User: The target is nucleoid-associated protein MCYN_0834 from Mycoplasmatota.

Target sequence: MNPELIKRLKSMQKELETKQAELESKEFVVEKQGIKMTALGSREIQNIELDEILIDPEDKELLQDLLVVAFNELMDKIQEAQEELTPNNMPGGFPF

Starting minibinder: PGPSERERIEAEKAKLDIELLVLLKQIEVALKAKEEVAGGGRLERVKRKKGELSALKKRFVELYEGNPSVEELQRLKEDLEALKREVEGI

Computed backbone of the complex, before any changes:
């Protein structure tokens, strides 16, 4: 193995690891239909804010449906950012 | 569209988003009130309108699974306003 090639591969690996860590700490936000949902690029949900109009014991189904939509959109945003970092990897796979 | 046109479109969508939520809630509250006092044929009309509201709620949710146009949101608003008037007439 060429020693210079090994050095460049190690440098590339470190750069990718740094970019992956930066992505995992980046905030992503969806704000629609009375829901604001914030997650990190690691897909950890940080916060969910709900408009008071959605807080209704008589209509839990609307809130549930809107949460699903917001969550899925948020995960799609994170997946798109991950794919820009490592386009040859499967979506949602390791590394992201 | 250029950046200021995109901003104008997004601002209008945000306004419509809130208006749609308010309309959905207003109709639901009105139907609940009508149901509490309705009997016979009036109760049957209330039940039919509750079904129509349920369908419009699904449409609201489904539009945002994609990227709705301002026109699609305005048409939904018009349908909700019409339903509200029909419910008020019960």
């Amino acid at each position: 193995m060429n020693p210079e090639l090994i050095k460049r591969l190690k440098s590339m690996q470190k750069e990718l690891e740094t970019k992956q860590a930066e992505l995992e700490s980046k905030e992503f936000v969806v704000e629609k239909q009375g829901i604001k949902m914030t997650a990190l690029g690691s897909r950890e949900i940080q916060n969910i804010e709900l408009d008071e109009i959605l807080i209704d014991p008589e209509d839990k189904e609307l809130l549930q449906d809107l949460l699903v939509v917001a969550f899925n959109e948020l995960m799609d945003k994170i997946q798109e950012a991950q794919e820009e970092l490592t386009p040859n990897n499967m979506p949602g796979g390791f590394p992201f | 569209p250029g950046p200021s046109e995109r901003e104008r479109i997004e601002a209008e969508k945000a306004k419509l988003d809130i208006e749609l939520l308010v309309l959905l809630k207003q109709i639901e509250v009105a139907l609940k009130a009508k149901e509490e006092v309705a009997g016979g044929g009036r109760l049957e009309r209330v039940k039919r309108k509750k079904g129509e509201l349920s369908a419009l709620k699904k449409r609201f949710v489904e539009l945002y699974e994609g990227n709705p146009s301002v026109e699609e949101l305005q048409r939904l608003k018009e349908d909700l306003e019409a339903l509200k008037r029909e419910v008020e007439g019960i």

Advisor: All structures and binding effects here are computed predictions, not measurements.

User: What does the binder swap E28→R do?

Advisor: This candidate far outperforms the start in silico and becomes the current lead. On the binder's first helix, E28 holds a negative charge near the target's acidic D56 and D59. Arginine instead forms a salt bridge to D56, taking over from binder K25, and rests against target E58. Turning repulsion into attraction probably explains the gain.

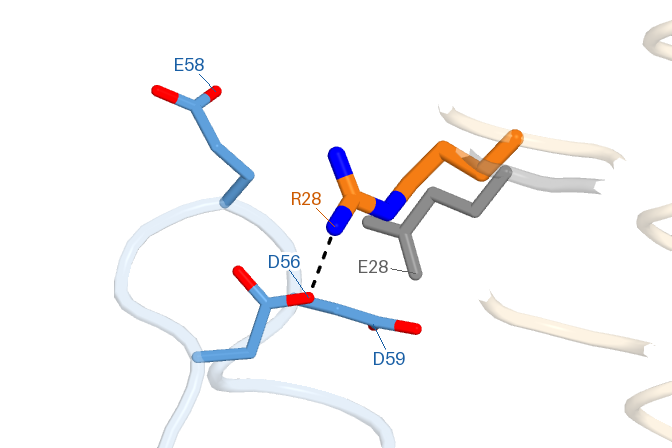
E28→R near target D56, E58 and D59, with the old side chain gray, the new one orange and target residues blue. Each close-up shows one of several predicted models, with close polar atoms joined by dashes; the discussion ignores those that don't recur across predictions.

User: What about F60→Y with V61→A, on the second helix?

Advisor: The pair scores below the current lead. Tyrosine keeps phenylalanine's contacts with target Q33 and adds L66, while alanine only grazes target D65, where valine sits snugly. Lost packing may be the cost, but neither swap is tested alone.

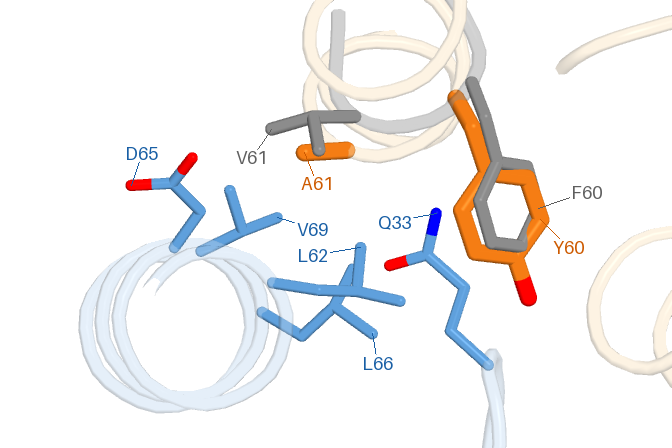
F60→Y and V61→A with target Q33, L62, D65, L66 and V69.

User: How does R28→P fare?

Advisor: The modelled interface deteriorates sharply. Proline gives up arginine's contacts with target D56 and E58, and binder K25 regaining its bridge to D56 does not compensate. Proline also lacks a backbone amide hydrogen, so it may disturb the helix.

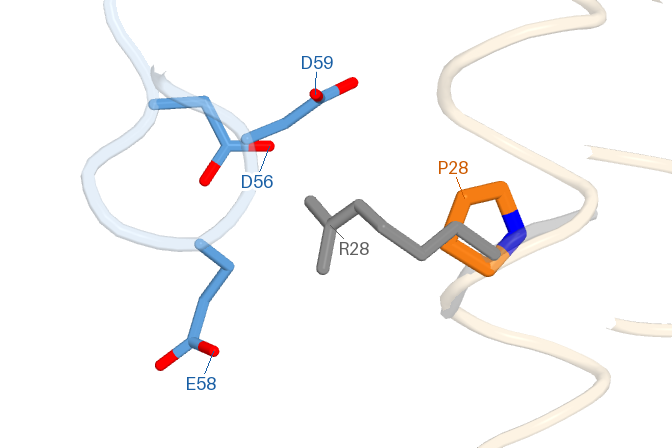
R28→P with target D56, E58 and D59.

User: And L21→A together with R28→Y?

Advisor: This candidate scores far below the current lead, with no reliable binding pose. In the lead, binder L21 nestles against target I53 and L54, and binder R28 pairs with target D56. Shrinking one and removing the other's charge could both hurt, though their shares cannot be separated.

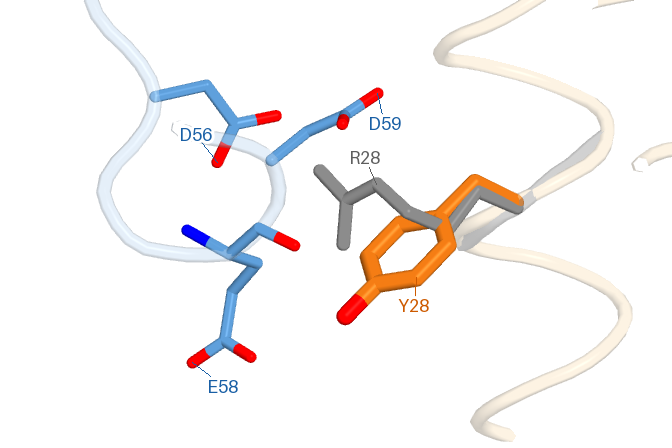
R28→Y laid onto the earlier design's pose, with target D56, E58 and D59.

User: What happens with K57→V?

Advisor: It underperforms badly in silico. From the second helix, K57 bridges to target D59 and lies against L62, whereas the valine variant cannot be placed with confidence. Lysine seems suited to this spot because it combines a charged tip with a long hydrocarbon stem.

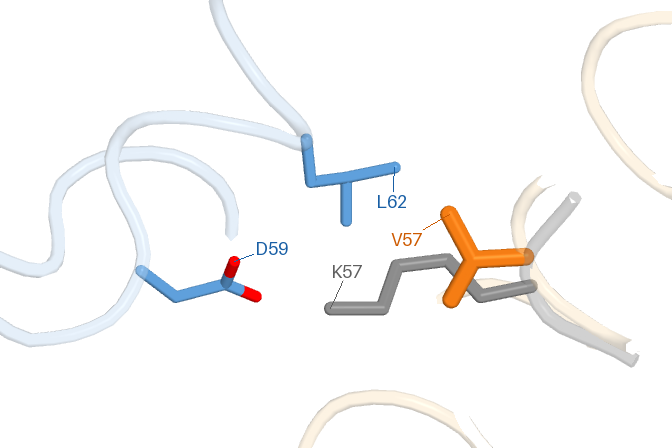
K57→V with target D59 and L62.

User: How about R28→N plus G66→L?

Advisor: The modelled interface deteriorates greatly. Short, neutral asparagine only brushes target D56, losing the salt bridge. In a binder loop, G66 lightly touches target K32, while leucine finds no steady partner. Lost charge and reduced loop flexibility are both plausible causes.

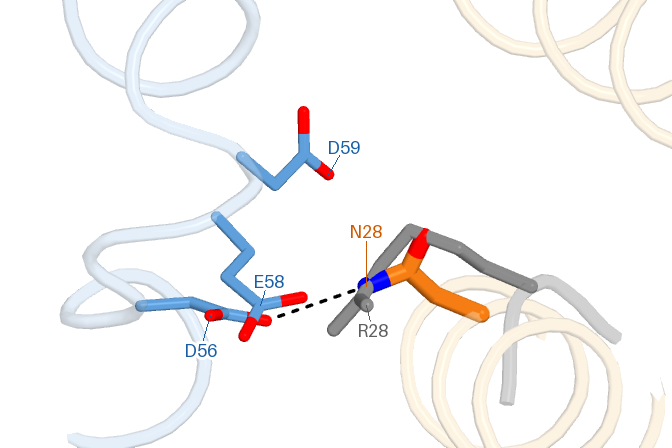
R28→N with target D56, E58 and D59.

User: What does L21→F give?

Advisor: It scores far below the current lead. The ring keeps leucine's contacts with target I53 and L54 and also reaches Q33, L62 and L66. However, binder I18 and V22 lose their packing, and binder D17's hydrogen bond shifts off the backbone of target Q33. The extra bulk may displace its neighbours.

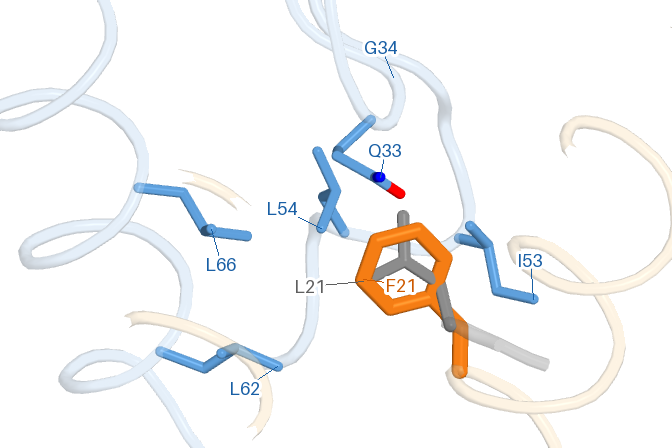
L21→F with target Q33, G34, I53, L54, L62 and L66.

User: And Y64→F, near the end of the second helix?

Advisor: The candidate scores level with the current lead, so tyrosine stays. Both rings lie against target K32 and Q33, with a backbone hydrogen bond to K32. Phenylalanine also meets target V30, L66, V69 and A70, to no clear benefit. The hydroxyl appears dispensable.

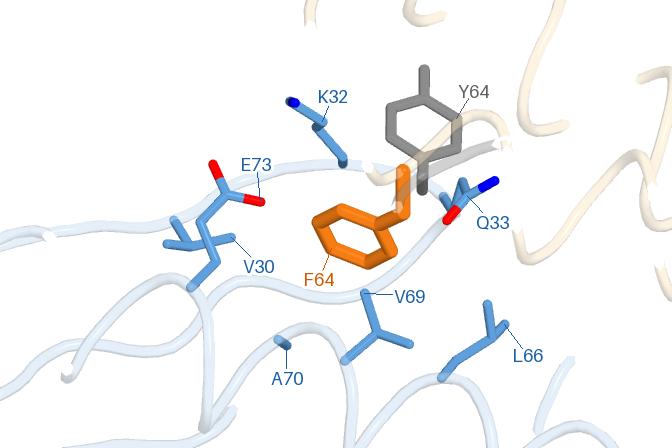
Y64→F with target V30, K32, Q33, L66, V69, A70 and E73.

User: What comes of E10→K with E62→R?

Advisor: Together they outperform the current lead in silico, and both carry forward. Neither position, one on each helix, steadily touches the target before or after, although binder F60 gains contact with target L66. Direct contacts do not explain the result; a more positive binder may suit this acidic site.

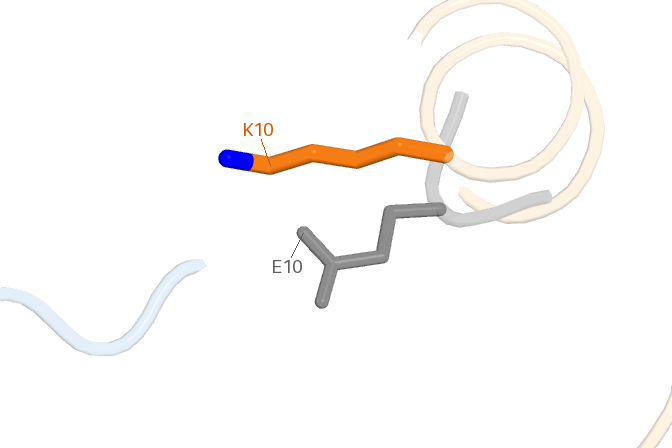
E10→K, with no target residue close enough to be drawn.

User: How do R28→H and K57→R do together?

Advisor: They underperform in silico. Arginine at 57 preserves lysine's contacts with target D59 and L62, but histidine at 28 loses the bridge to target D56 and scarcely reaches E58. That points toward the shorter, mostly neutral histidine, without isolating it.

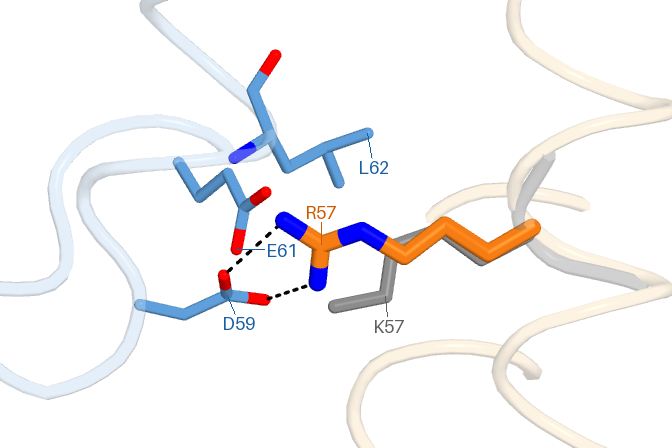
K57→R with target D59, E61 and L62.

User: What about D17→H, on the first helix?

Advisor: The modelled interface deteriorates markedly. Aspartate hydrogen-bonds to the backbone of target Q33, in a loop. Histidine still touches Q33 but loses that bond, and binder I18 leaves target D51. The small carboxylate probably helps position the helix.

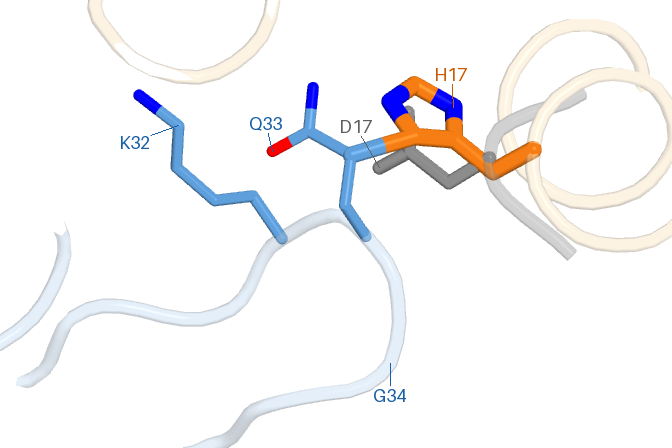
D17→H with target K32, Q33 and G34.

User: And Y64→I?

Advisor: This candidate scores far below the current lead. Isoleucine keeps contact with target Q33 but trades K32 for L66 and V69, and binder F60 loses its backbone hydrogen bond to Q33. Its branched shape may interfere with how the two chains meet.

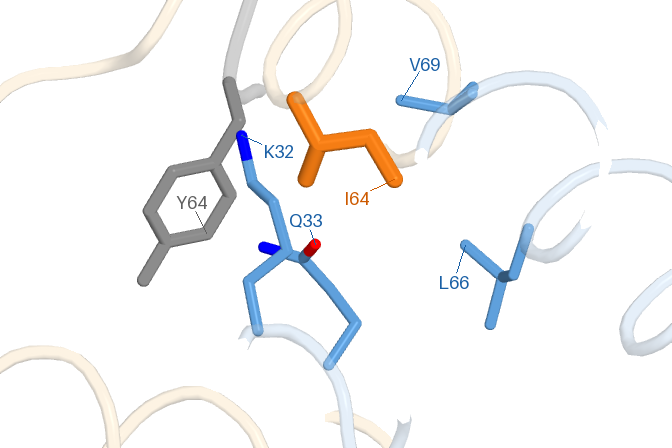
Y64→I with target K32, Q33, L66 and V69.

User: How does K57→I compare?

Advisor: It underperforms heavily in silico, leaving no trustworthy pose. Like valine, isoleucine is hydrophobic and cannot replace lysine's salt bridge to target D59. Both results suggest this position needs charge and reach.

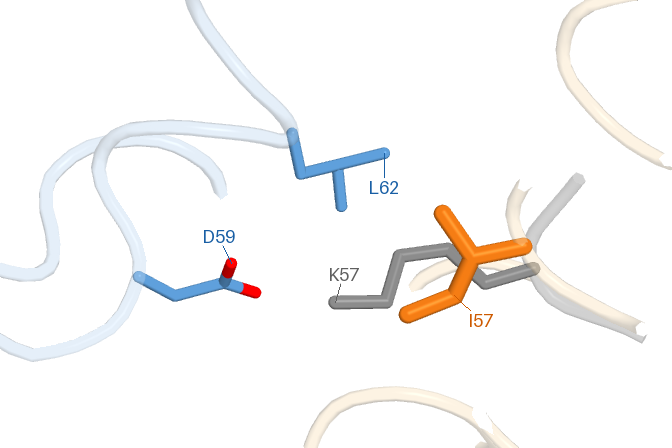
K57→I with target D59 and L62.

User: What does Y64→G do?

Advisor: The modelled interface improves, making this candidate the current lead. Tyrosine's packing against target K32 and Q33 disappears, but binder G64 and G66 both form backbone hydrogen bonds to K32, and binder E65 settles against target V69. Removing the side chain may let the helix end fit more closely against the target's strand.

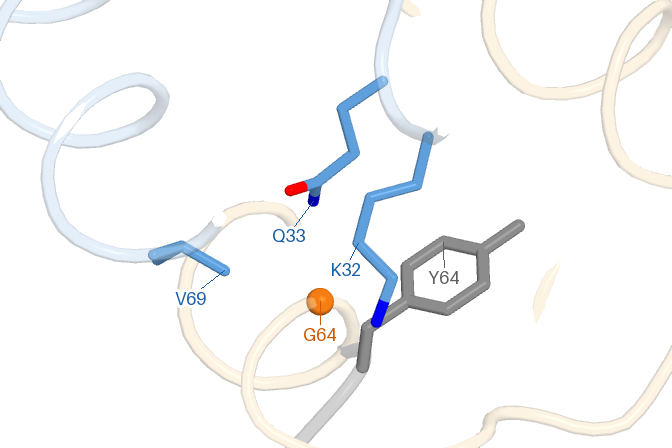
Y64→G with target K32, Q33 and V69.

User: And L21→R?

Advisor: It scores far below the current lead, and no dependable pose emerges. Leucine sits against the target's hydrophobic I53 and L54, where a long, charged side chain is probably costly to bury.

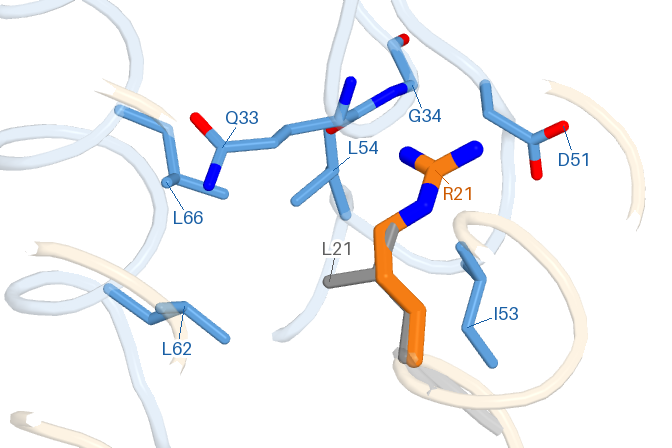
L21→R laid onto the earlier design's pose, with target Q33, G34, D51, I53, L54, L62 and L66.

User: What about L21→V?

Advisor: The modelled interface holds about steady, and leucine stays. Valine keeps the contacts with target I53 and L54, so a compact aliphatic group seems sufficient. Binder K25 leaves target I53, and binder R28 and K32 lose their bridges to target E58, at little apparent cost.

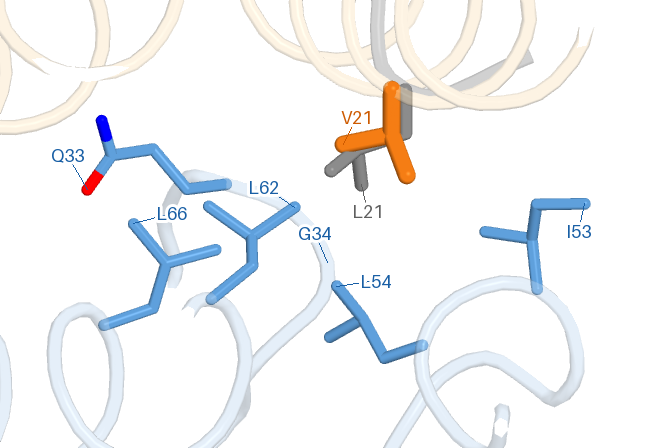
L21→V with target Q33, G34, I53, L54, L62 and L66.

User: How does V22→R with S54→E fare?

Advisor: The pair scores about the same as the current lead and is not kept. Valine rests against target I53, which arginine merely skims, and binder position 54 has no steady contact either way. Both positions look peripheral.

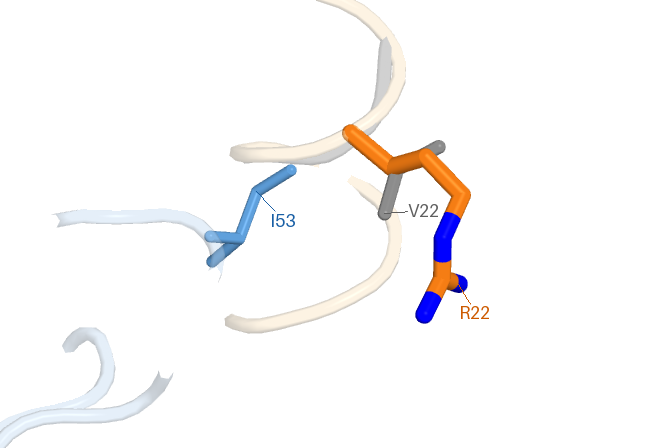
V22→R with target I53.

User: What happens with G64→L?

Advisor: It greatly underperforms the current lead in silico. Leucine keeps the backbone hydrogen bond to target K32 and adds contact with Q33, but binder I18, R28 and K57 lose interactions with target D51, E58 and L62, respectively. Accommodating it may shift the binder across the site.

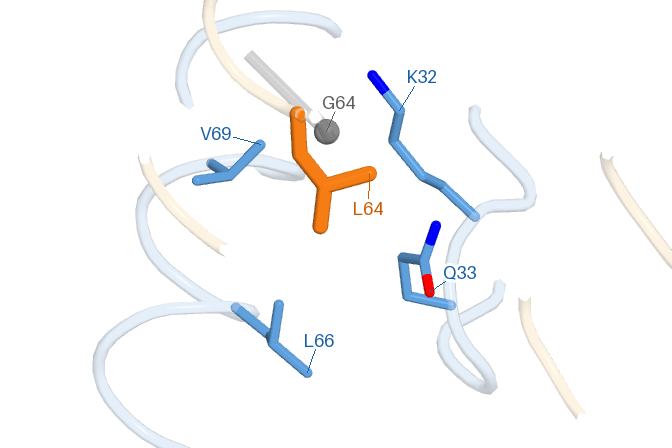
G64→L with target K32, Q33, L66 and V69.

User: And E65→L?

Advisor: This candidate ties with the current lead in silico, so glutamate stays. Either side chain leans on target V69, suggesting that glutamate's hydrocarbon portion already serves this contact.

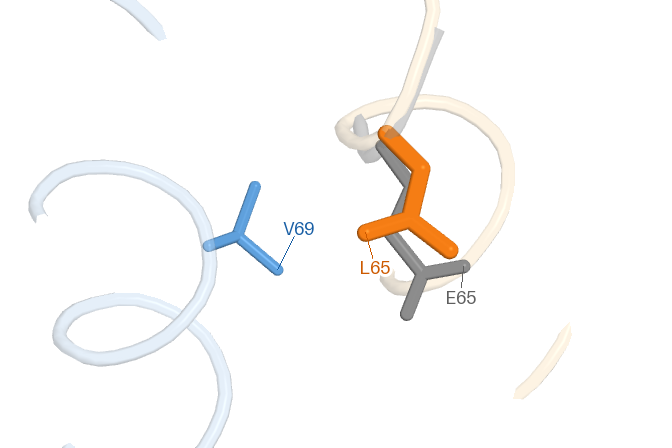
E65→L with target V69.

User: Which design is best overall?

Advisor: The candidate carrying E10→K, E28→R, E62→R and Y64→G, which scores far above the start and has a confidently predicted interface.

Final sequence: PGPSERERIKAEKAKLDIELLVLLKQIRVALKAKEEVAGGGRLERVKRKKGELSALKKRFVRLGEGNPSVEELQRLKEDLEALKREVEGI

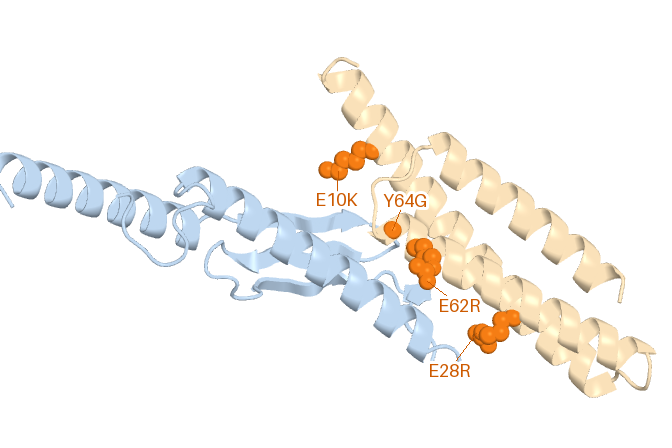
The final complex, with the target pale blue, the binder pale orange and side chains that differ from the start as orange spheres.

User: What does this target want from a binder?

Advisor: The predictions favor long, positive side chains facing the target's acidic loop: binder R28 for target D56 and E58, and binder K57 for target D59 and neighbouring L62. Added positive charge away from the interface also appears helpful, though binder K10 and R62 are only assessed together.

Against target I53 and L54, they favor leucine or valine at binder position 21. Around target K32 and Q33, they favor hydrogen bonds involving the backbone, made by binder D17, F60, G64 and G66. Glycine does best at 64, with aromatic rings tolerated, while binder positions 22, 54 and 65 seem permissive.

In the binder, the predictions argue against negative charge or proline at 28, valine or isoleucine at 57, phenylalanine or arginine at 21, histidine at 17, and leucine or isoleucine at 64.